# Mutating a nanobody against a Paracoccus dioxygenase domain protein

The target is an intradiol ring-cleavage dioxygenase domain-containing protein from Paracoccus.

Target sequence: MIDRRQLLQSLALAAPSVLGIGAVGQALAQEARAAHLIAANVCQLTPKTTEGPFYFDPRLMRGDIRDGKRGHPMALRLQVVDAACRPIEGARVDIWHCDAQGNYSGYPGQEQGDMRGTTFLRGAQMTNQAGRVAFRSIWPGWYRGRTAHVHFKVLLGQRDLLTGQIFFPDRFSRAVFDQLPDYARASTRGRIFNDQDGIARRAGQGAYAEVTQVEGGFDAAMVIGLAGDRAALL

Starting nanobody, numbered sequentially along the chain: EVQLVESGGGQVETGGSLRLSCQASGSLSDFSLVAWFRQRPGKEREFVATIIISSGRTTYGSSVKGRFTISRDNAKSTVYLQMNSLKPEDTAVYYCYAQEGIDSSWGQGTQVTVSS

Backbone model:
């Protein structure tokens, strides 16, 4: 693989077009394609966001995290890269999210009752040489005061490199919440979408997945960009 | 469909060594990575070591780094865990784990017992 910094510097010297910003953008897009990045949020740093109150490490190395929960199928594909868009291999990626009714596994006192002793919709995978992990899940439900989201952590060894949240285009959440019986709620009081959620508003494009309709559900893809020097990360 | 079979477990005294083997029913190139996990008595499974099949790059849990070495032999479709300077806290069932895309495969485990 060609060094991303060398390629970027070479393209910048070769001939900026009349659209000089476009020349840099084209170089980054070409570098992203050469690194086989899975989404268009290319080389954007993914912000740290609050972990929230529902994380625990279930020690579950698994790609299929549904654990019998009903909901709209979602293939979630994530790719971890450094600030130069180079993949980070051998990192652990934990994800967790609520079920179709807004309840997290493992905790009592949620709207749908006591979920202690369960581990649904939690799992972890190790990134391969292309920095990729994949999960089979369902579209997350909503709960009062939060837009639809998936939580993640990236760890290397035992170091927590990033804790963040994945957000989605509202049109997919609206379609799911309004049309699918598994997501039906007695009331929509307190339901909000991205522009009403302070965490999602501040997160920027590096925290939004690309979603496409596929046979049997949705495909959601996001590149997770880590800040900092690669040597310090590794 | 893919099977992982661990072997090489047994009893050993503190300070001793063992080598575990994990044999895959197909080619190791069918996986992006292979790892060892262990489950100590009364505990959840925990990470021990990983090897990326294409590159050979390895990662270790902090409690075993410097004492354990993961390696592979592609011709034999086998991944090894060399365990040196064993301690009583290394007593566990050791599981082979393999990953490709969404798919995860586990072996049935092999017991390692380290006596005082």
């Amino acid at each position: 693989m060609i060094d991303r910094r060398q390629l970027l510097q070479s393209l910048a010297l070769a001939a900026p077009s009349v659209l000089g910003i476009g020349a840099v953008g084209q170089a980054l897009a070409q570098e992203a394609r050469a690194a086989h990045l899975i989404a268009a949020n290319v080389c954007q740093l993914t912000p740290k966001t609050t972990e929230g109150p529902f994380y625990f490490d279930p020690r579950l190395m698994r790609g299929d995290i549904r654990d019998g929960k009903r909901g709209h199928p979602m293939a979630l594909r994530l790719q971890v890269v450094d600030a130069a868009c180079r993949p980070i291999e051998g990192a652990r990626v934990d994800i967790w999210h609520c079920d179709a009714q807004g309840n997290y596994s493992g905790y009592p006192g949620q709207e749908q009752g006591d979920m202690r002793g369960t581990t649904f919709l939690r799992g972890a995978q190790m990134t391969n040489q292309a920095g990729r992990v994949a999960f089979r899940s369902i579209w997350p439900g909503w709960y009062r005061g939060r837009t639809a989201h998936v939580h993640f952590k990236v760890l290397l060894g035992q170091r927590d490199l990033l804790t963040g949240q994945i957000f989605f285009p509202d049109r997919f959440s609206r379609a799911v919440f309004d049309q699918l019986p598994d997501y039906a709620r007695a009331s929509t009081r307190g339901r909000i979408f991205n522009d009403q959620d302070g965490i999602a508003r501040r997160a920027g494009q590096g925290a939004y997945a690309e979603v496409t309709q596929v046979e049997g559900g949705f495909d959601a893809a996001m590149v997770i960009g880590l800040a900092g020097d690669r040597a310090a990360l590794l | 469909e893919v099977q992982l079979v661990e072997s090489g477990g047994g009893q050993v005294e503190t300070g001793g060594s063992l080598r575990l083997s994990c044999q895959a029913s197909g080619s190791l190139s069918d996986f992006s990575l292979v790892a060892w996990f262990r489950q100590r008595p009364g505990k959840e499974r925990e990470f021990v070591a990983t090897i990326i099949i294409s590159s050979g790059r390895t990662t270790y849990g902090s409690s075993v780094k410097g004492r354990f070495t993961i390696s592979r032999d592609n011709a034999k479709s086998t991944v090894y865990l060399q365990m040196n300077s064993l301690k009583p806290e290394d007593t566990a069932v050791y599981y082979c784990y393999a990953q490709e895309g969404i798919d995860s495969s586990w072996g049935q485990g092999t017991q390692v017992t380290v006596s005082s």

All structures and binding effects here are computed predictions, and none has been measured.

## Mutant 1: p.Leu33Tyr

Leu33, in the nanobody's CDR1, packs against the target's Met126. Replacing it with tyrosine is expected to hurt, so the starting design remains the parent, meaning the best design so far. The mutant cannot be placed on the target with confidence. A larger ring with a polar tip may fit poorly beside the methionine.

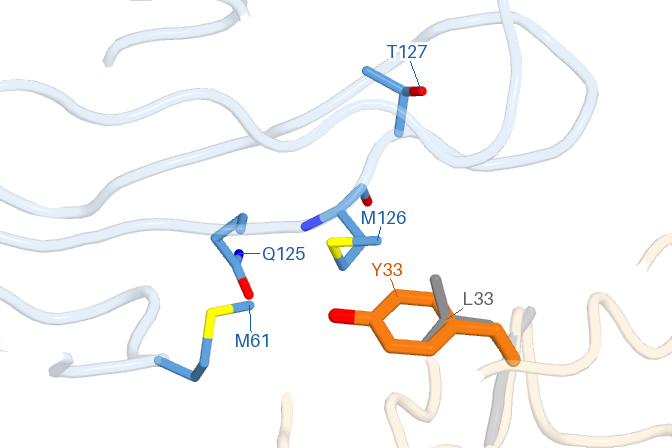
p.Leu33Tyr overlaid on the parent's pose near target Met61, Gln125 and Met126, with the old side chain gray, the new one orange and target residues blue. Each close-up shows one of several predicted models, with close polar atoms joined by dashes; a bond that most other predictions lack is treated as absent in the text.

## Mutant 2: p.Gln99His and p.Gly101Ile

In CDR3, Gln99 rests on target Gln125 and hydrogen-bonds to the backbone of target Met126, while Gly101 bonds to Gln125 through its own backbone. The pair underperforms in silico and is dropped. No reliable pose emerges. Histidine may miss glutamine's hydrogen bond, or branched isoleucine may strain the loop, but the two effects cannot be separated.

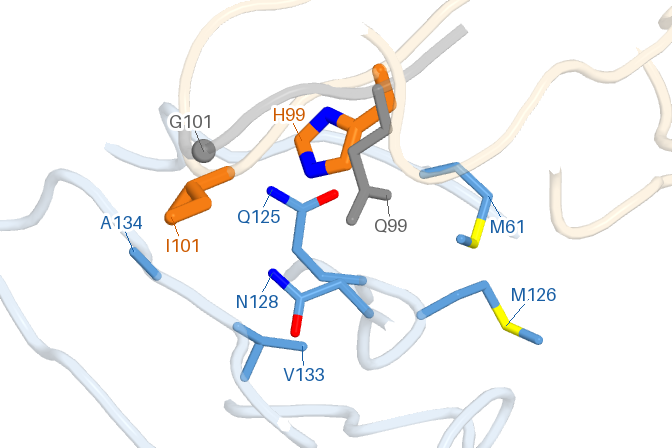
p.Gln99His and p.Gly101Ile, shown with target Gln125, Met126 and Ala134.

## Mutant 3: p.Thr59Ile and p.Ile102Trp

Thr59 in CDR2 only grazes target Gly90, and Ile102 in CDR3 lies on target Gly63, Ala134, Phe135 and Arg136. This mutant outperforms the parent by a wide margin in silico and takes its place.

Ile59 now packs against Gly90, Trp102 adds target Ala75 to the old contacts, and the nanobody's Thr50 meets Met126. A broad indole plausibly suits a surface of small residues and arginine's long stem, though either mutation could supply the gain.

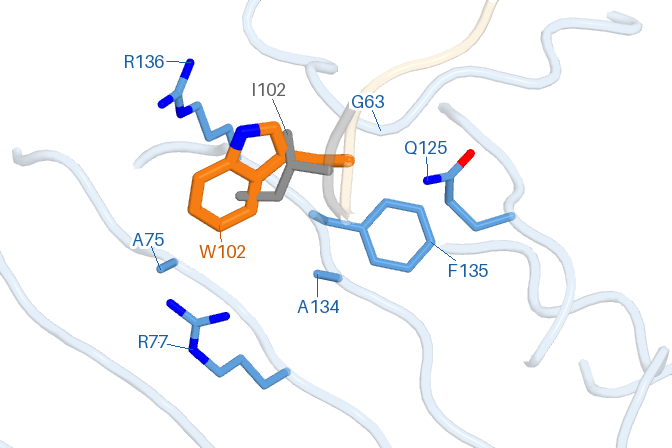
p.Ile102Trp among target Gly63, Ala75, Ala134, Phe135 and Arg136.

## Mutant 4: p.Ser54Leu

Ser54 in CDR2 hydrogen-bonds to target Gln129. Leucine here is expected to help greatly, and it joins the parent. It packs against Gln129 instead, while neighboring Ser55 loses its packing on that residue. Covering the glutamine is probably worth more than a hydrogen bond that water could also provide.

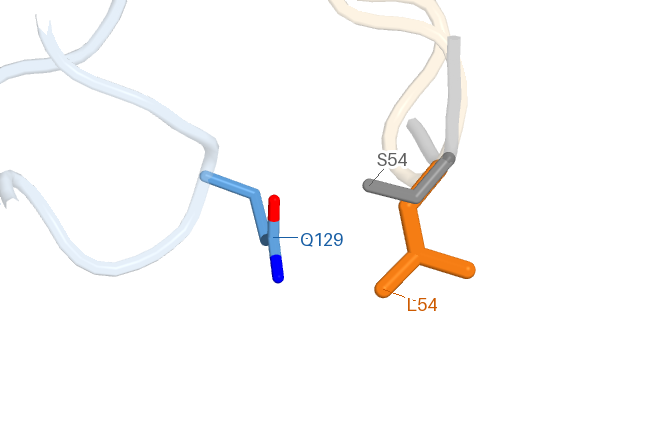
p.Ser54Leu beside target Gln129.

## Mutant 5: p.Leu33Phe and p.Ile52Asn

Leu33 sits on target Met126, and Ile52 in CDR2 sits on target Gln129. In silico, the double mutant underperforms badly, and the parent stays.

Phe33 reaches both Met126 and target Asn128, Asn52 hydrogen-bonds to Gln129, and the nanobody's Trp106 gains a bond to the backbone of target Met61. However, Leu54 loses Gln129, and Ser55 and Arg57 lose contacts with target Glu89. Disruption of CDR2 likely outweighs the additions, whichever mutation causes it.

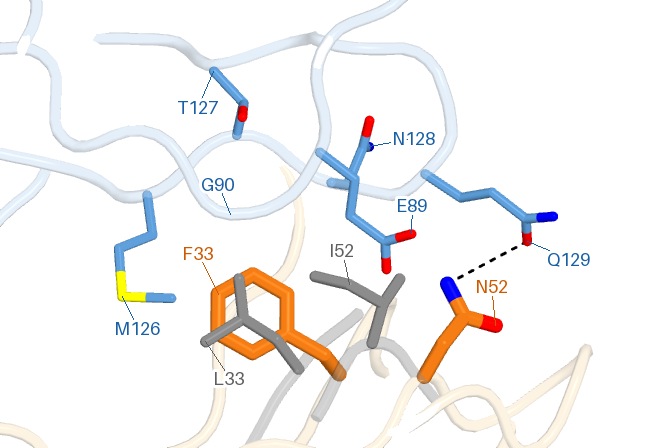
p.Leu33Phe and p.Ile52Asn with target Glu89, Met126, Asn128 and Gln129.

## Mutant 6: p.Leu33Arg

This time Leu33, the partner of target Met126, becomes arginine on its own. The mutation is expected to hurt severely and is discarded. The nanobody adopts a different pose, with Arg33 forming a salt bridge to target Glu31. The original methionine contact seems to favor a compact nonpolar side chain.

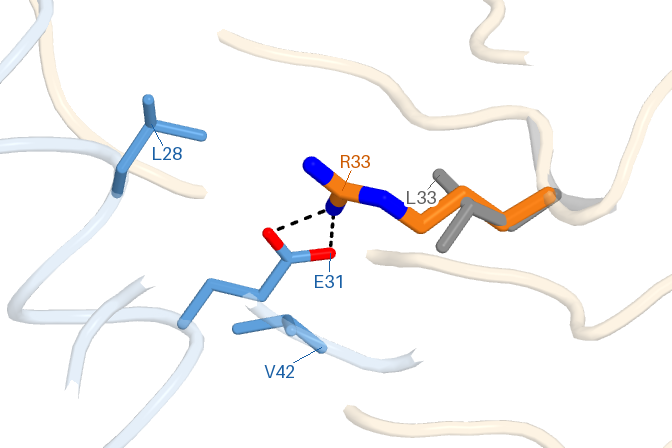
p.Leu33Arg near target Leu28, Glu31 and Val42, with the parent overlaid on the mutant's pose.

## Mutant 7: p.Thr50Val and p.Ser104His

Thr50 in CDR2 lightly touches target Met126, and Ser104 in CDR3 brushes target Met61, Arg62, Gly63 and Gln125. Together the mutations outperform the parent in silico, and both are carried forward.

Val50 packs against Met126, while His104 lies on Arg62 and hydrogen-bonds to the Met61 backbone. The nanobody's Tyr97 gives up its bond to Gln125. Swapping a hydroxyl for a methyl should suit the methionine, and histidine reaches farther than serine, but their separate contributions are unknown.

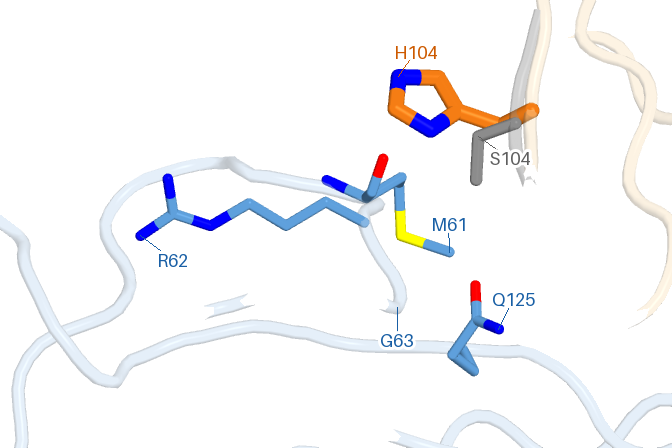
p.Ser104His beside target Met61, Arg62, Gly63 and Gln125.

## Mutant 8: p.Ser32Gly and p.Leu54Ile

Ser32 in CDR1 makes slight contact with target Asn128, and Leu54 covers target Gln129. The combination is expected to hurt a great deal, leaving the parent unchanged.

The pose shifts, putting Gly32 just within reach of target Gln44 and Ile54 on target Leu45. Framework Glu44 of the nanobody loses its salt bridge to target Arg59. Glycine may loosen CDR1, or isoleucine's branching near the backbone may disturb CDR2.

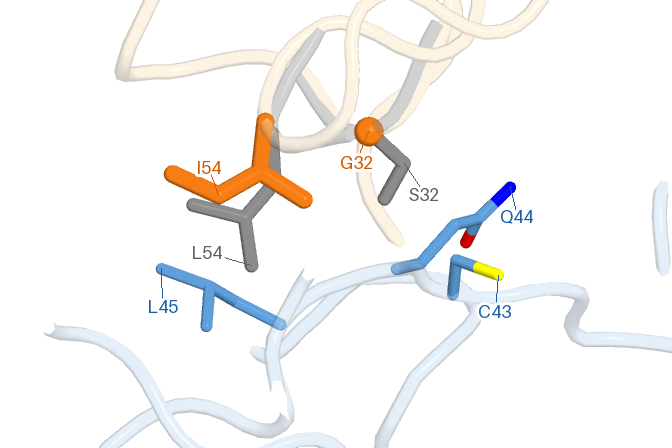
p.Ser32Gly and p.Leu54Ile near target Cys43, Gln44 and Leu45, with the parent overlaid on the mutant's pose.

## Mutant 9: p.Leu54Tyr and p.Gly101Arg

Leu54 packs against target Gln129, and the Gly101 backbone bonds to target Gln125. The mutant performs about level with the parent in silico and is not adopted.

Tyr54 and Arg101 preserve those contacts, although the salt bridge from nanobody Glu44 to target Arg59 disappears. Position 54 apparently accepts a ring, and a backbone bond at 101 need not depend on glycine.

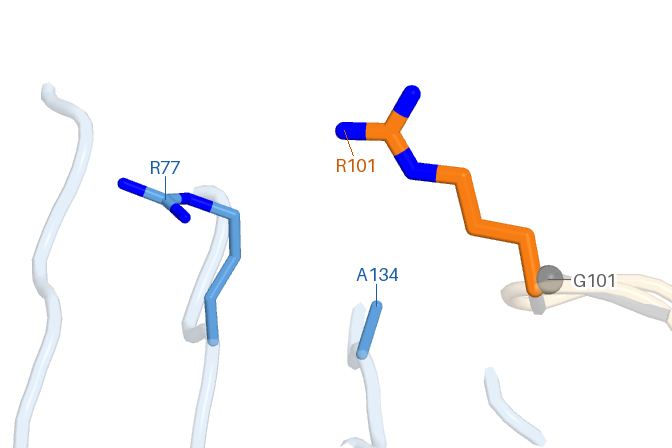
p.Gly101Arg near target Arg77 and Ala134.

## Mutant 10: p.Ser55Ala

Ser55 in CDR2 hydrogen-bonds to target Glu89. Trimming it to alanine is expected to hurt sharply, so serine stays. No dependable pose is found. Since only a hydroxyl is removed, its bond to the carboxylate probably helps anchor the loop.

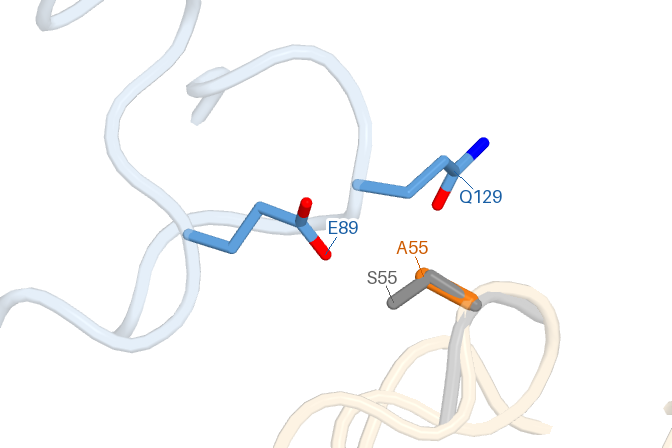
p.Ser55Ala overlaid on the parent's pose, with target Glu89 and Gln129.

## Mutant 11: p.Leu54Tyr and p.His104Phe

Leu54 rests on target Gln129, while His104 lies on target Arg62 and bonds to the backbone of target Met61. This pair underperforms heavily in silico and is set aside.

Its placement on the target is uncertain. Tyr54 is tolerated in mutant 9, albeit with a different partner, so suspicion falls on Phe104, whose ring cannot make histidine's hydrogen bond.

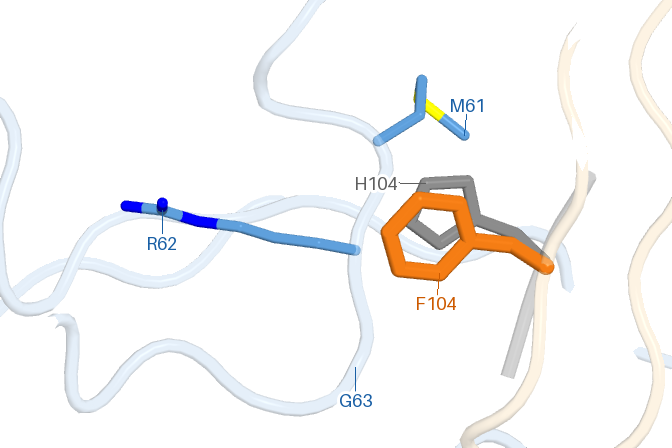
p.His104Phe with target Met61, Arg62 and Gly63.

## Mutant 12: p.Ser55Arg and p.His104Leu

Both old side chains make hydrogen bonds, Ser55 to target Glu89 and His104 to the target's Met61 backbone. Replacing them is expected to hurt substantially, and the parent keeps both.

Arg55 forms a salt bridge with Glu89 and packs against it and Gln129, while Leu104 touches Met61 and Arg62. The nanobody's Arg57 gains target Leu234, but its Gln99 loses packing on Met126. The new contacts apparently cannot replace the original hydrogen bonds, though neither mutation is tested alone.

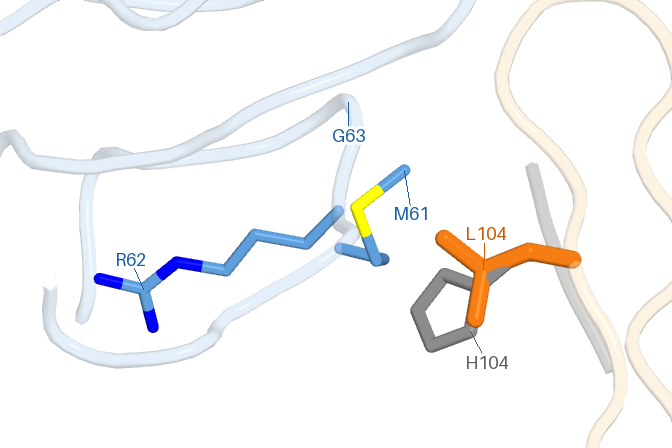
p.His104Leu next to target Met61, Arg62 and Gly63.

## Mutant 13: p.Leu54Phe and p.Arg57Lys

Leu54 contacts target Gln129. Arg57, also in CDR2, packs against target Glu89 but lies near the like charge of target Arg230. Little change is expected from this pair, and the parent stands.

Phe54 stays on Gln129, and Lys57 stays on Glu89 without the close approach to Arg230. The nanobody's Gln99 loses its Met126 packing. Again, a ring at 54 seems to offer nothing beyond leucine.

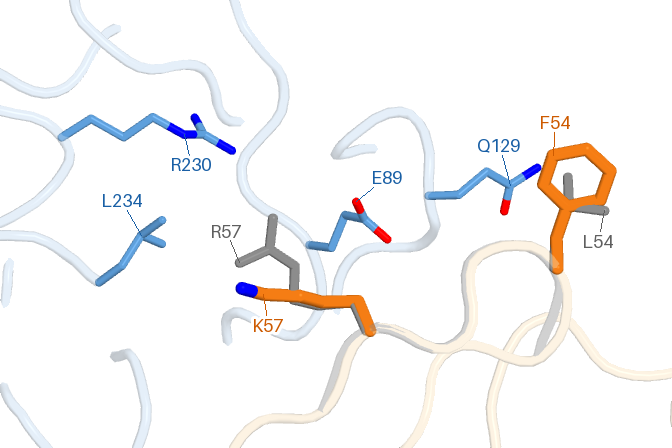
p.Leu54Phe and p.Arg57Lys with target Glu89, Gln129, Arg230 and Leu234.

## Mutant 14: p.Arg57Lys

Here Arg57, lying on target Glu89 and near target Arg230, is changed alone. In silico the result is roughly a tie, so arginine is retained. Lys57 keeps the Glu89 contact and avoids the nearby positive charge, suggesting that this repulsion costs little. The tie also implies that Phe54 is close to neutral in mutant 13.

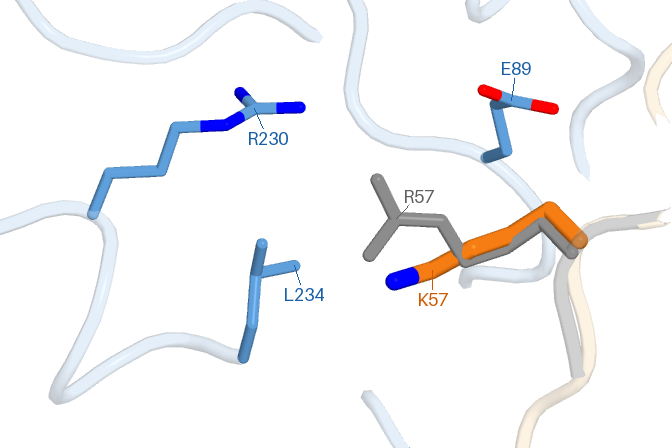
p.Arg57Lys with target Glu89, Arg230 and Leu234.

## Mutant 15: p.Tyr97Arg and p.Trp102Arg

In CDR3, Tyr97 packs against target Met61 and Met126. Trp102 covers target Gly63, Ala134 and Arg136 and shares a backbone-to-backbone hydrogen bond with Gly63. The mutant underperforms drastically in silico and is rejected.

The prediction settles on no trustworthy pose. Likely costs include putting charge against two methionines and placing another positive group beside Arg136.

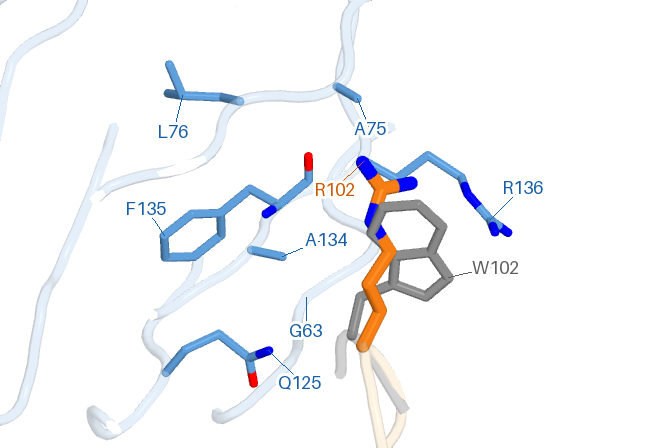
p.Trp102Arg overlaid on the parent's pose, with target Gly63, Ala134, Phe135 and Arg136.

## Mutant 16: p.Arg57Pro and p.Tyr97Phe

Arg57 lies on target Glu89, and Tyr97 contacts target Met61 and Met126. These mutations are expected to hurt badly, and neither is kept. Without a reliable pose, the cause is unclear. Proline could distort CDR2 and remove the long side chain that arginine and lysine share, but tyrosine's lost hydroxyl may also matter.

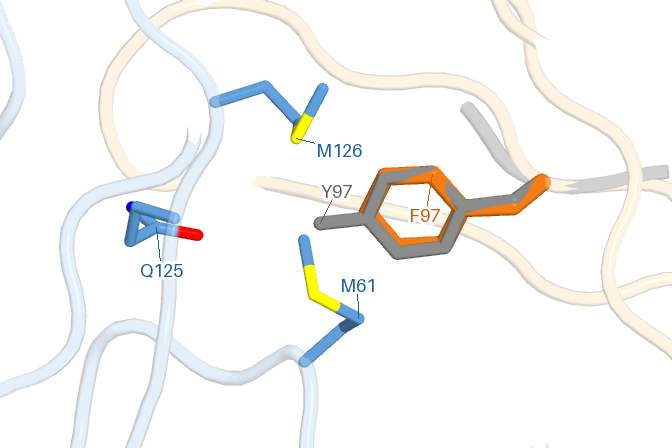
p.Tyr97Phe near target Met61, Gln125 and Met126.

## Mutant 17: p.Ser55Phe

Ser55, the hydrogen-bond partner of target Glu89, becomes phenylalanine. The mutant underperforms by a large margin in silico, and the parent is retained. It cannot be positioned confidently. As with alanine, the missing hydroxyl is a likely cause, perhaps compounded here by bulk.

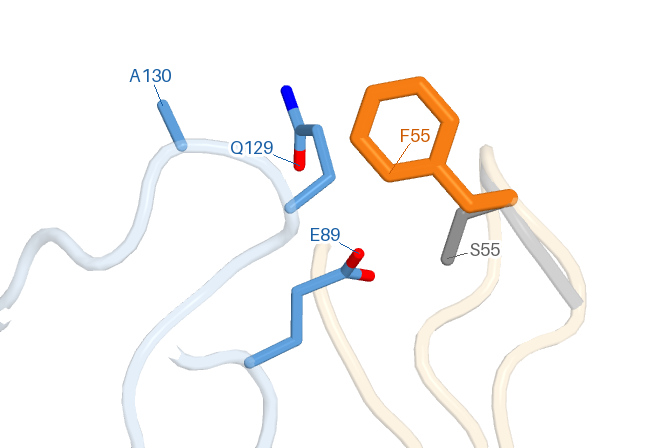
p.Ser55Phe overlaid on the parent's pose, with target Glu89, Gln129 and Ala130.

## What the predictions favor for this target

The best design is mutant 7, which carries p.Thr50Val, p.Ser54Leu, p.Thr59Ile, p.Ile102Trp and p.Ser104His. It far outperforms the starting nanobody in silico, and its interface is predicted with confidence.

Final sequence: EVQLVESGGGQVETGGSLRLSCQASGSLSDFSLVAWFRQRPGKEREFVAVIIILSGRTIYGSSVKGRFTISRDNAKSTVYLQMNSLKPEDTAVYYCYAQEGWDHSWGQGTQVTVSS

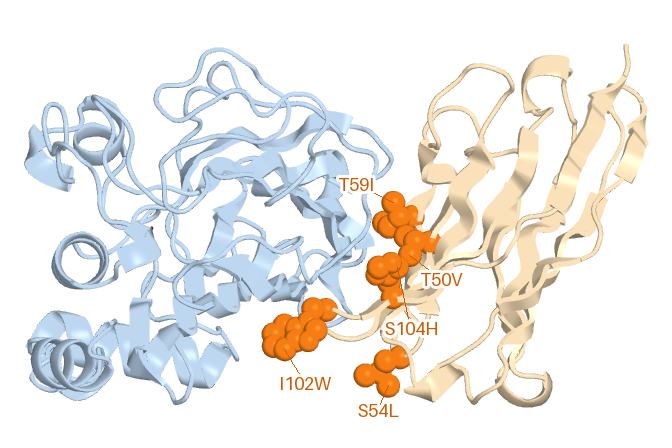
The final complex, with the target pale blue, the nanobody pale orange and side chains that differ from the start as orange spheres.

The predictions favor nonpolar and aromatic cover for target Met61 and Met126, supplied by the nanobody's Leu33, Val50 and Tyr97 and framework Phe37, Phe47 and Trp106. Nanobody Ile52 and Leu54 cover target Gln129, and Leu54 is the only gain isolated by a single mutation. Trp102 suits the target's Gly63, Ala134 and Arg136 patch, while its companion mutation, Ile59, ends up against target Leu156.

The favored polar contacts are precise. Nanobody Ser55 bonds to target Glu89, His104 to the target's Met61 backbone, and Gln99 and the Gly101 backbone to the target's Gln125 and Met126 segment. Position 57 accepts arginine or lysine beside Glu89.

The predictions argue most directly against tyrosine or arginine at nanobody position 33 and against removing the Ser55 hydroxyl. Paired mutations also caution against nonpolar replacements for His104, positive charge at 97 and 102, asparagine at 52 and proline at 57. A new salt bridge is not expected to help if it comes at the cost of these contacts.